# Designing a minibinder against an Asp23/Gls24 family protein

An exposed strand edge beside a partly hydrophobic helix poses a twofold chemical problem. Backbone polar groups need hydrogen-bond partners to replace the water they lose, while aromatic and aliphatic side chains need a complementary surface. The site considered here combines these features on an Asp23/Gls24 family envelope stress response protein from Candidatus Caldatribacterium, and the binder is an 85-residue miniprotein.

Target sequence: MNTEKSPGFIRLSTTTIAEVAARAAVHIEGVRDDFERLLKAVELFRGEDALPHGEKVPLEAQDLVVRLRITVSASAPSFFLVAQRVQRSVFDALYSRLGIVPSRVHVEVQNVDWSDLDGRG

Starting binder: MKELKGYKIIFEDKNGNKIIEKLSPEEVINNIIEFFKEMGLISSEEDIEKLKKVIEEILDSLDDEEVKYDFEGNLGAKTLTIEKE

Predicted starting complex, target first:
Amino acid sequence: MNTEKSPGFIRLSTTTIAEVAARAAVHIEGVRDDFERLLKAVELFRGEDALPHGEKVPLEAQDLVVRLRITVSASAPSFFLVAQRVQRSVFDALYSRLGIVPSRVHVEVQNVDWSDLDGRG
Amino acid sequence: MKELKGYKIIFEDKNGNKIIEKLSPEEVINNIIEFFKEMGLISSEEDIEKLKKVIEEILDSLDDEEVKYDFEGNLGAKTLTIEKE
Repeated sequence: MNTEKSPGFIRLSTTTIAEVAARAAVHIEGVRDDFERLLKAVELFRGEDALPHGEKVPLEAQDLVVRLRITVSASAPSFFLVAQRVQRSVFDALYSRLGIVPSRVHVEVQNVDWSDLDGRG
Repeated sequence: MKELKGYKIIFEDKNGNKIIEKLSPEEVINNIIEFFKEMGLISSEEDIEKLKKVIEEILDSLDDEEVKYDFEGNLGAKTLTIEKE
């Protein structure tokens, strides 16, 4: 029976969205997190509602927000620039690989890795 | 617990994308200066000192724990917010 059941939407796992975002961030020079840490650091929202990993969301979802917390190298010339490049890479990767455009990408530089500048004299 | 405390910088572009950083006072100055140098906006020690003074004045005005600075320059930012943490 049906009224033309209309999953006319394509649905994606939030795990897949988080994986694409994390892969986009790990390649940015100055990012010190590895992929597994970045994957755990990706948070997805629809509006104000958190989207746990493993849920299915439609590609047409409005207000998809991606927040990613990263660690940057203290030797990076600008933490702003590293974070900005992460934002751009995440936007580009989600579009090119999944066909989605998040409404916002937030990047938080949560930690700075000082090991390169520990400068043992 | 004593950690690196100082300032939270929130950079928001015209589309609402945010970059958030938690930095010490010296790191705030250095981070912004290095960004301007990389973008080619400053290069001489005179320009660096002028920018340092401007940033220091902004930090001094944080008696209210937050200063907002609206601009649309080369940073592509709509709002730069500095909060004392």

All structures and binding outcomes are computed predictions, with no affinity measurement behind them. Each trial mutates the best design so far and is compared with it. At the outset this is the starting binder, which cannot be placed reliably on the target.

## The binder's second strand and first helix

Trial 1 makes N17W in the second strand, and the predicted verdict is an impaired binder. Tryptophan offers a large aromatic surface in place of a small amide, but neither version docks convincingly, so no contact explains the decline. The starting design is kept.

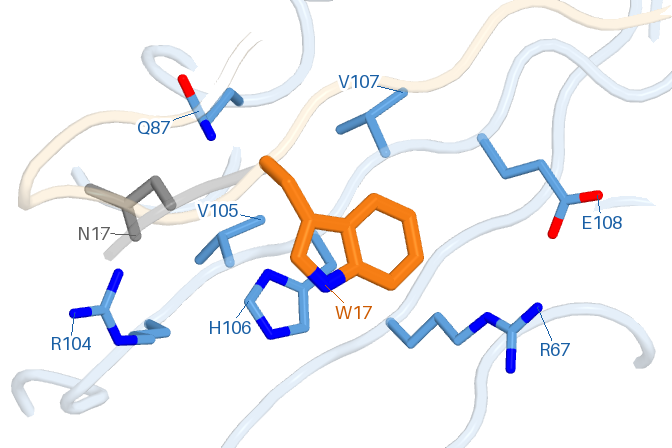
N17W near target R67, Q87 and R104 to E108, with the old side chain in gray, the new one in orange and target residues in blue. Throughout, dashed lines are the polar contacts of just the one model drawn; only those that persist from model to model count as bonds in the text.

In trial 2, once N31Q is made in the first helix, the binder is expected to grip the target far more tightly. A credible pose now appears, in which Q31 hydrogen-bonds to the backbone of target P77 and F79 and rests against F79. Glutamine carries the same amide as asparagine on a chain one methylene longer, and that reach plausibly lets it meet the backbone where the target's loop enters its helix. N31Q is carried forward.

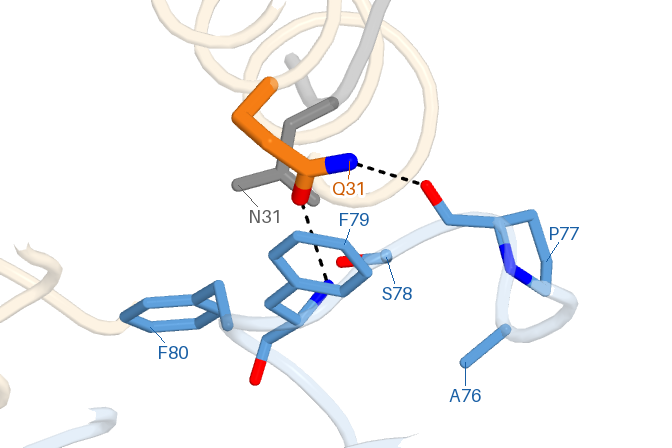
N31Q with target A76, P77, S78, F79 and F80.

Trial 3 introduces E27L, one helical turn earlier, which on this prediction makes binding stronger. Both glutamate and leucine lie against target W114, so the partner stays the same while the chemistry changes. Leucine probably suits the indole ring better because it can cover it without drawing a charge out of water. E27L joins N31Q.

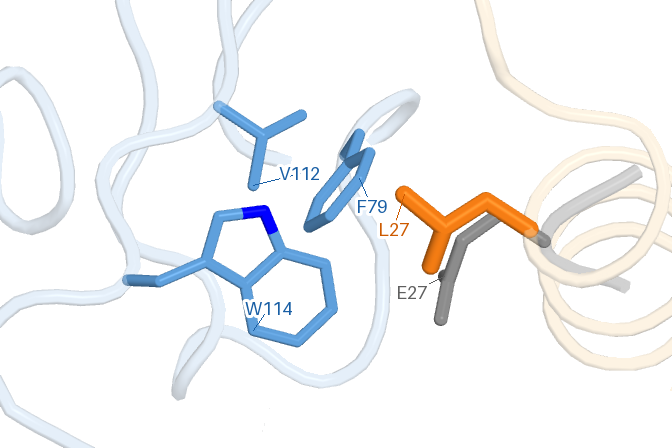
E27L with target F79, V112 and W114.

Trial 4 tests K18L+I19L in the second strand, and the pair probably binds far more loosely. Beforehand, binder K18 makes backbone hydrogen bonds with target Q87, H106 and V107, while I19 nestles among target F80, A83, Q84 and Q87. Afterwards the pose shifts: L18 occupies the former site of I19, and L19 takes over backbone pairing with target V107 and V109. Binder N15 replaces N17 at target F91 and V105, and binder I9 reaches target F80.

The strand appears to have slipped out of its earlier register, perhaps because adjacent leucines blur which side should face the target's helix. Neither mutation can be blamed alone, and both are dropped.

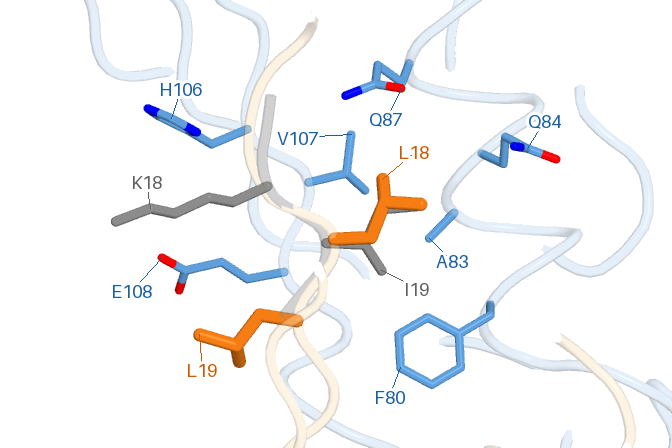
K18L+I19L with target F80, A83, Q84, Q87, H106, V107 and E108.

## Around the start of the target's helix

Trial 5, E34D in the first helix, yields what is modelled as a greatly impaired binder. E34 lies across target P77 and S78, whereas aspartate only grazes P77. Binder Q31 also loses its hydrogen bond to target P77, and binder E21 its contact with target F79. Since the charge is unchanged, the shorter side chain is the likely cause, and glutamate stays.

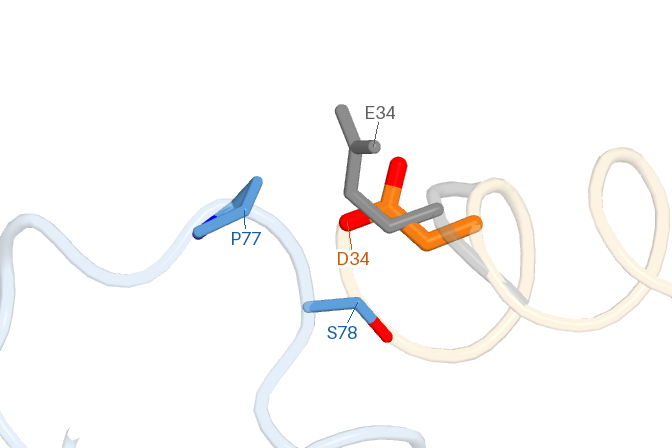
E34D with target P77 and S78.

With L23N+E45K in trial 6, the predicted grip becomes far looser. L23, in the second strand, sits against target F79, which the polar asparagine scarcely reaches. Binder E21 parts from target F79, K22 from target E108, and Q31 loses its bond to target P77. Position 45, in the second helix, makes no lasting contact with either charge. Lost hydrophobic cover on F79 is thus the more plausible explanation, though it is not isolated. The pair is discarded.

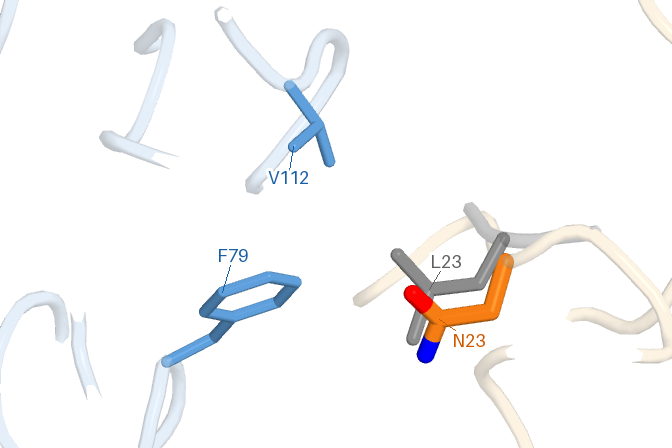
L23N with target F79 and V112.

Trial 7 makes F11L in the first strand, and the calculation points to weaker binding. Leucine still touches target F80, and binder L75 now does too, but binder E21 loses target F79. A smaller aliphatic group may fit against F80 less well than an aromatic ring, even with a neighbour helping to cover it. F11 is retained.

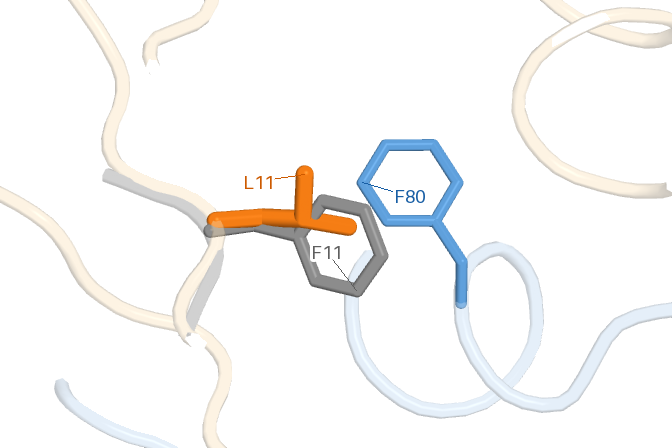
F11L with target F80.

Trial 8, L27R, is flagged as probably far looser than the best design so far. Arginine still lies on target W114, yet the E21, K22 and Q31 contacts lost in trial 6 disappear here too. Although arginine can stack on tryptophan, both charged residues tried at this position fare worse than leucine, suggesting that this patch favors a nonpolar partner. L27 remains.

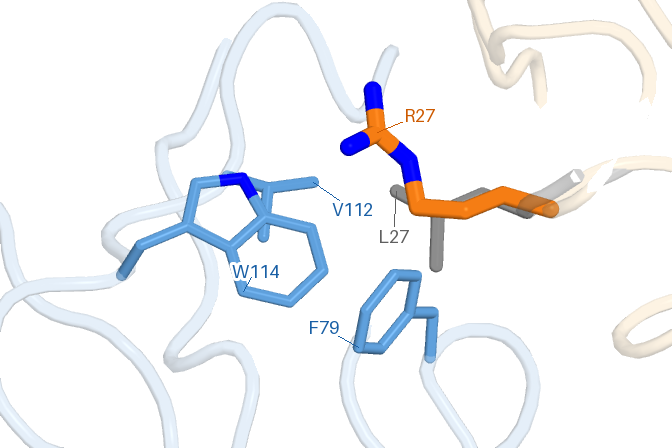
L27R with target F79, V112 and W114.

Trial 9 combines E38L+E66G, for a computed verdict of an improved binder. In the first helix, E38 touches target L81, while leucine reaches both L81 and F80. Position 66, in a loop, has no persistent target contact before or after. Exchanging a carboxylate for hydrocarbon beside these nonpolar residues is the natural explanation, but a contribution from the glycine cannot be excluded. Both mutations are carried forward.

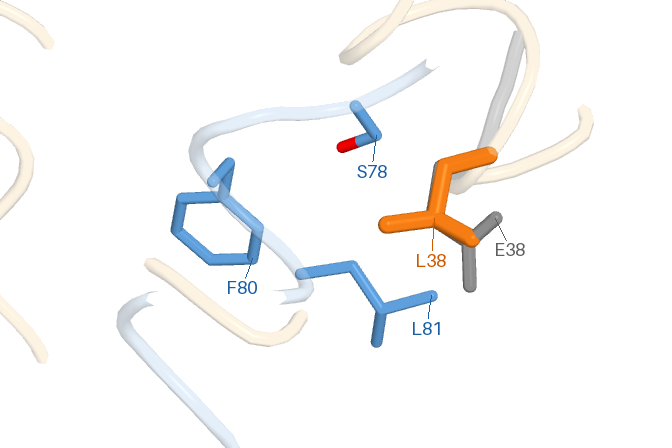
E38L with target S78, F80 and L81.

Trial 10 repeats E34D on this updated design, and the binder is expected to hold the target more loosely. Aspartate again gives up target S78 and only brushes P77, and binder Q31 again loses its bond to the P77 backbone. The penalty is smaller than before, but the recurrence suggests that E34 helps to position Q31. The mutation is not kept.

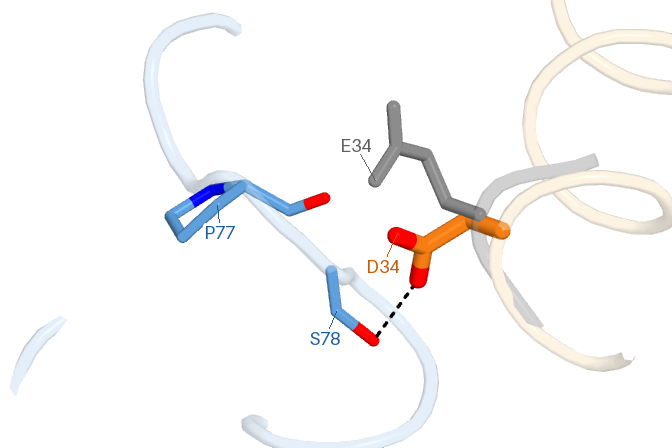
E34D in the updated design, with target P77 and S78.

## The binder's loops, strands and helices

Trial 11 makes K5P+E83K, which on this prediction leaves binding essentially unchanged. Position 5 lies in a loop and position 83 in the fourth strand, and neither engages the target steadily in either version. That probably explains why a backbone restraint and a charge reversal are tolerated together. The best design so far stands.

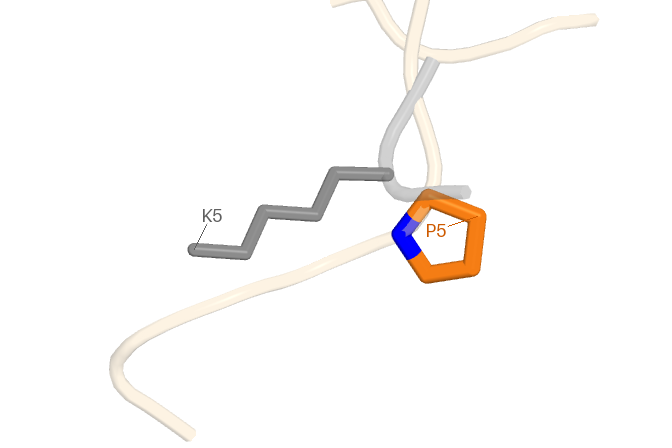
K5P, with no target residue close enough to be drawn.

Trial 12, E21L in the second strand, is probably indistinguishable from the best design so far. E21 hydrogen-bonds to the backbone of target F80 and touches target V109. Leucine keeps V109 and adds target F79, but gives up the hydrogen bond. The added packing may roughly offset the lost polar interaction, so hydrophobic replacement is not automatically a gain. E21 stays.

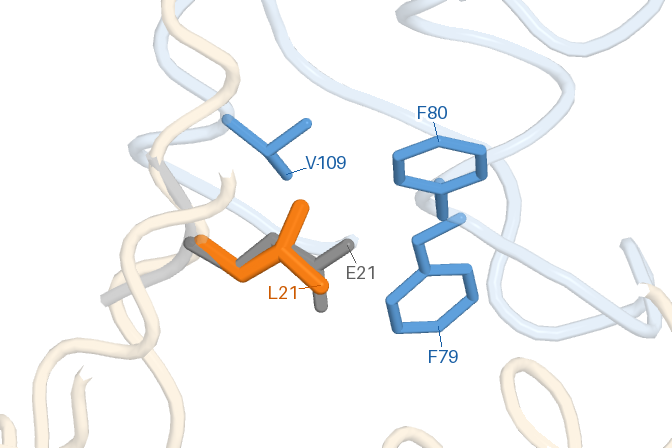
E21L with target F79, F80 and V109.

In trial 13, E3D+L4E gives a binder predicted to be equivalent. These loop mutations shorten one acidic side chain and introduce another, but neither position has a stable target contact before or after. They are not adopted.

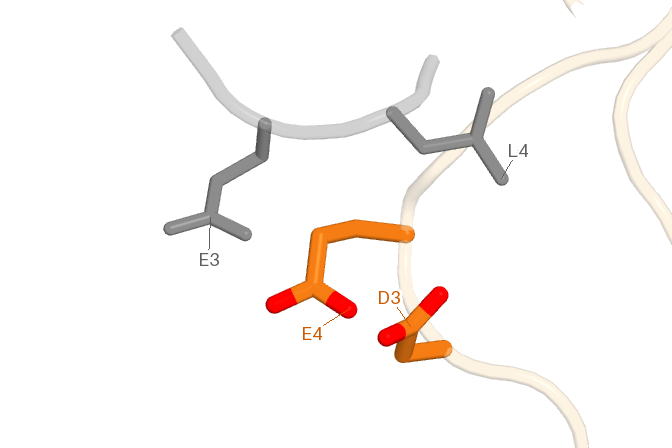
E3D+L4E, with the old binder laid onto the new pose and no target residue close enough to be drawn.

Once D47E is made in trial 14, the modelled grip is about as tight as before. Neither acid holds a target contact from this position in the second helix. The methylene that matters at position 34 seemingly has nothing to reach here, and D47 is kept.

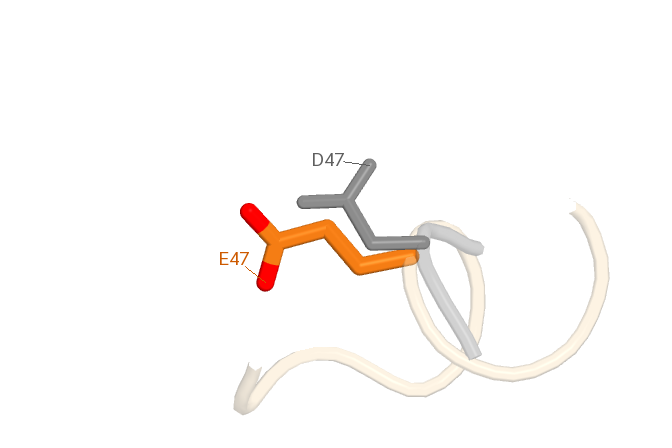
D47E, with no target residue close enough to be drawn.

Trial 15 applies Q31N, restoring the starting residue, and binding is predicted to weaken. Asparagine still rests on target F79 but forms no hydrogen bond to the backbone of P77 or F79. This supports the inference that glutamine's length is what delivers the amide to those groups. Q31 is retained.

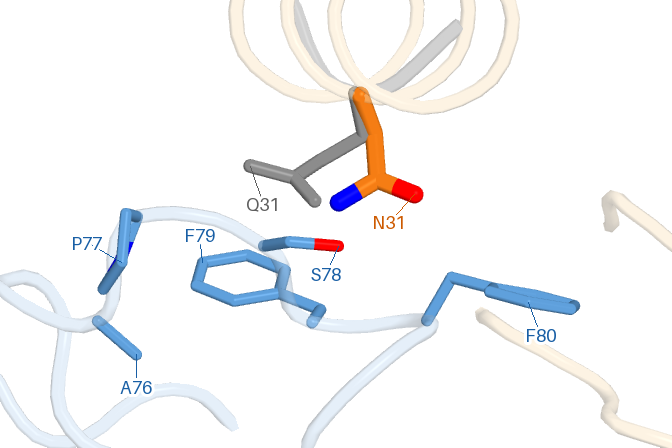
Q31N with target A76, P77, S78, F79 and F80.

Trial 16 tests I19F in the second strand, which probably binds far more loosely. Phenylalanine meets target F80, A83, Q84 and Q87 just as isoleucine does, but the surroundings suffer. Binder N17 leaves target F91, K18 loses its backbone bond to target Q87, and E34 leaves target P77. The ring may be too bulky for this recess, displacing the binder on either side. I19 remains.

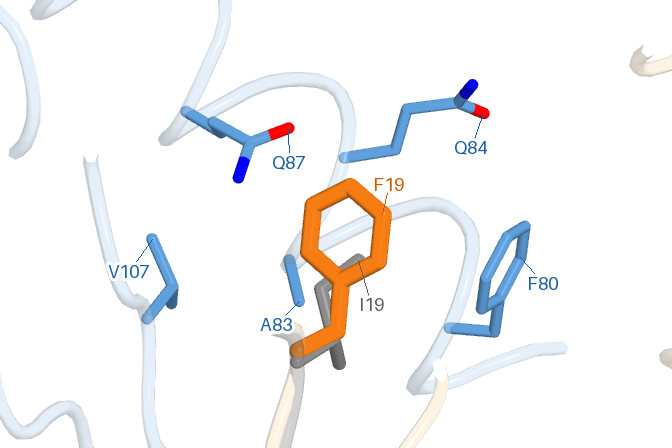
I19F with target F80, A83, Q84, Q87 and V107.

Trial 17 pairs L4E+K5P, and the predicted verdict is an equivalent binder. Neither the old nor the new loop residues keep contact with the target, consistent with trials 11 and 13. The pair is left out.

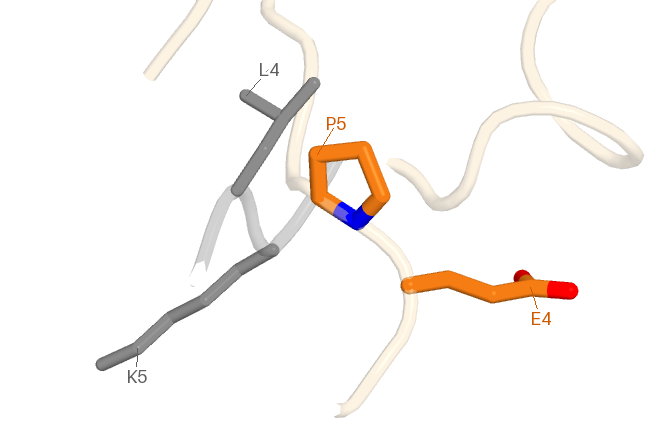
L4E+K5P, with the old binder laid onto the new pose and no target residue close enough to be drawn.

With V54E in trial 18, the binder is expected to grip about as tightly. Position 54, in the second helix, makes no regular target contact as valine or glutamate, so the new charge apparently has little bearing on the interface. Valine is kept.

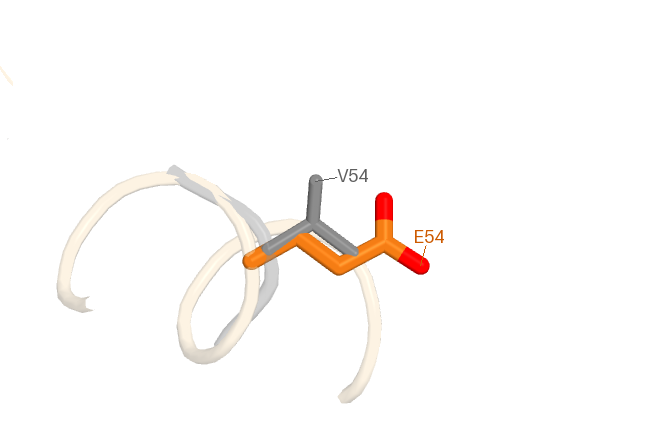
V54E, with no target residue close enough to be drawn.

Trial 19 makes D63G, which by calculation makes no appreciable difference to binding. Glycine removes a charge and allows more backbone freedom, but this loop position has no sustained target contact either way. The mutation is not adopted.

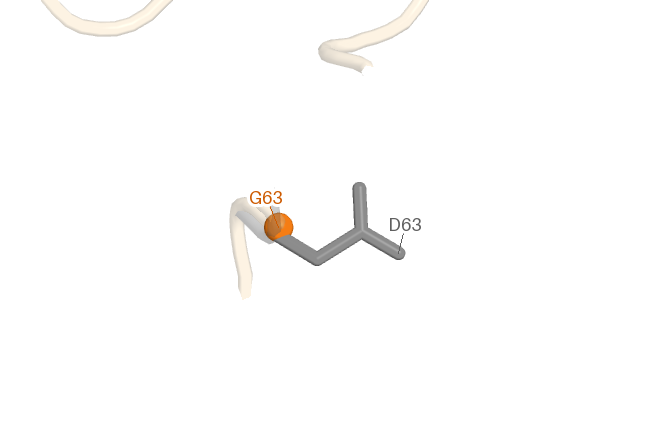
D63G, with no target residue close enough to be drawn.

## The assembled interface

The best design overall is that of trial 9, carrying E27L+N31Q+E38L+E66G. It is predicted to bind far better than the starting design, with a confidently modelled interface.

Final binder: MKELKGYKIIFEDKNGNKIIEKLSPELVINQIIEFFKLMGLISSEEDIEKLKKVIEEILDSLDDEGVKYDFEGNLGAKTLTIEKE

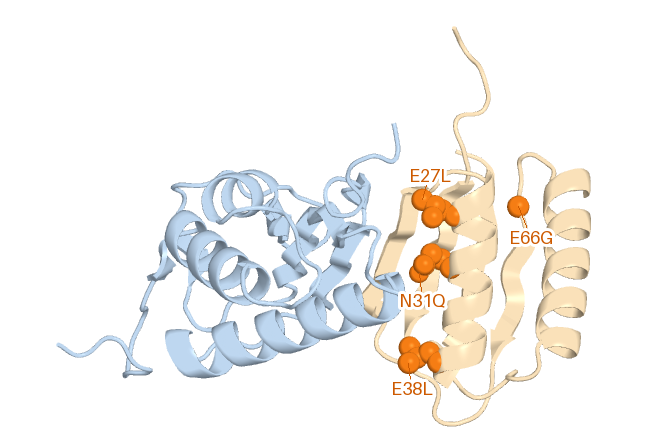
The whole final complex, with the target in pale blue, the binder in pale orange and side chains that differ from the start as orange spheres.

## What this target asks of a binder

The predictions favor a binder strand paired with the target's strand edge. Binder K18, I20 and K22 pair through their backbones with target V107 and V109, K22 forms a salt bridge with target E108, and N17 meets target F91 and V105. Binder position 19 favors isoleucine over the bulkier phenylalanine against the target's helix, while position 21 accepts glutamate or leucine.

They also favor nonpolar cover for the target's exposed hydrophobic residues: binder F11 and F35 on F80, L23 on F79, L27 on V112 and W114, and L38 on F80 and L81. The preferences at 23 and 38 rest on paired mutations, and F35 is untested. Near target P77, polar side chains need reach, with glutamine at binder position 31 and glutamate at 34.

The models argue against shortening either of these, placing a charge at 27, reducing F11 to leucine, enlarging I19 or disturbing the strand register. Mutations confined to positions without target contacts offer no predicted gain in these trials.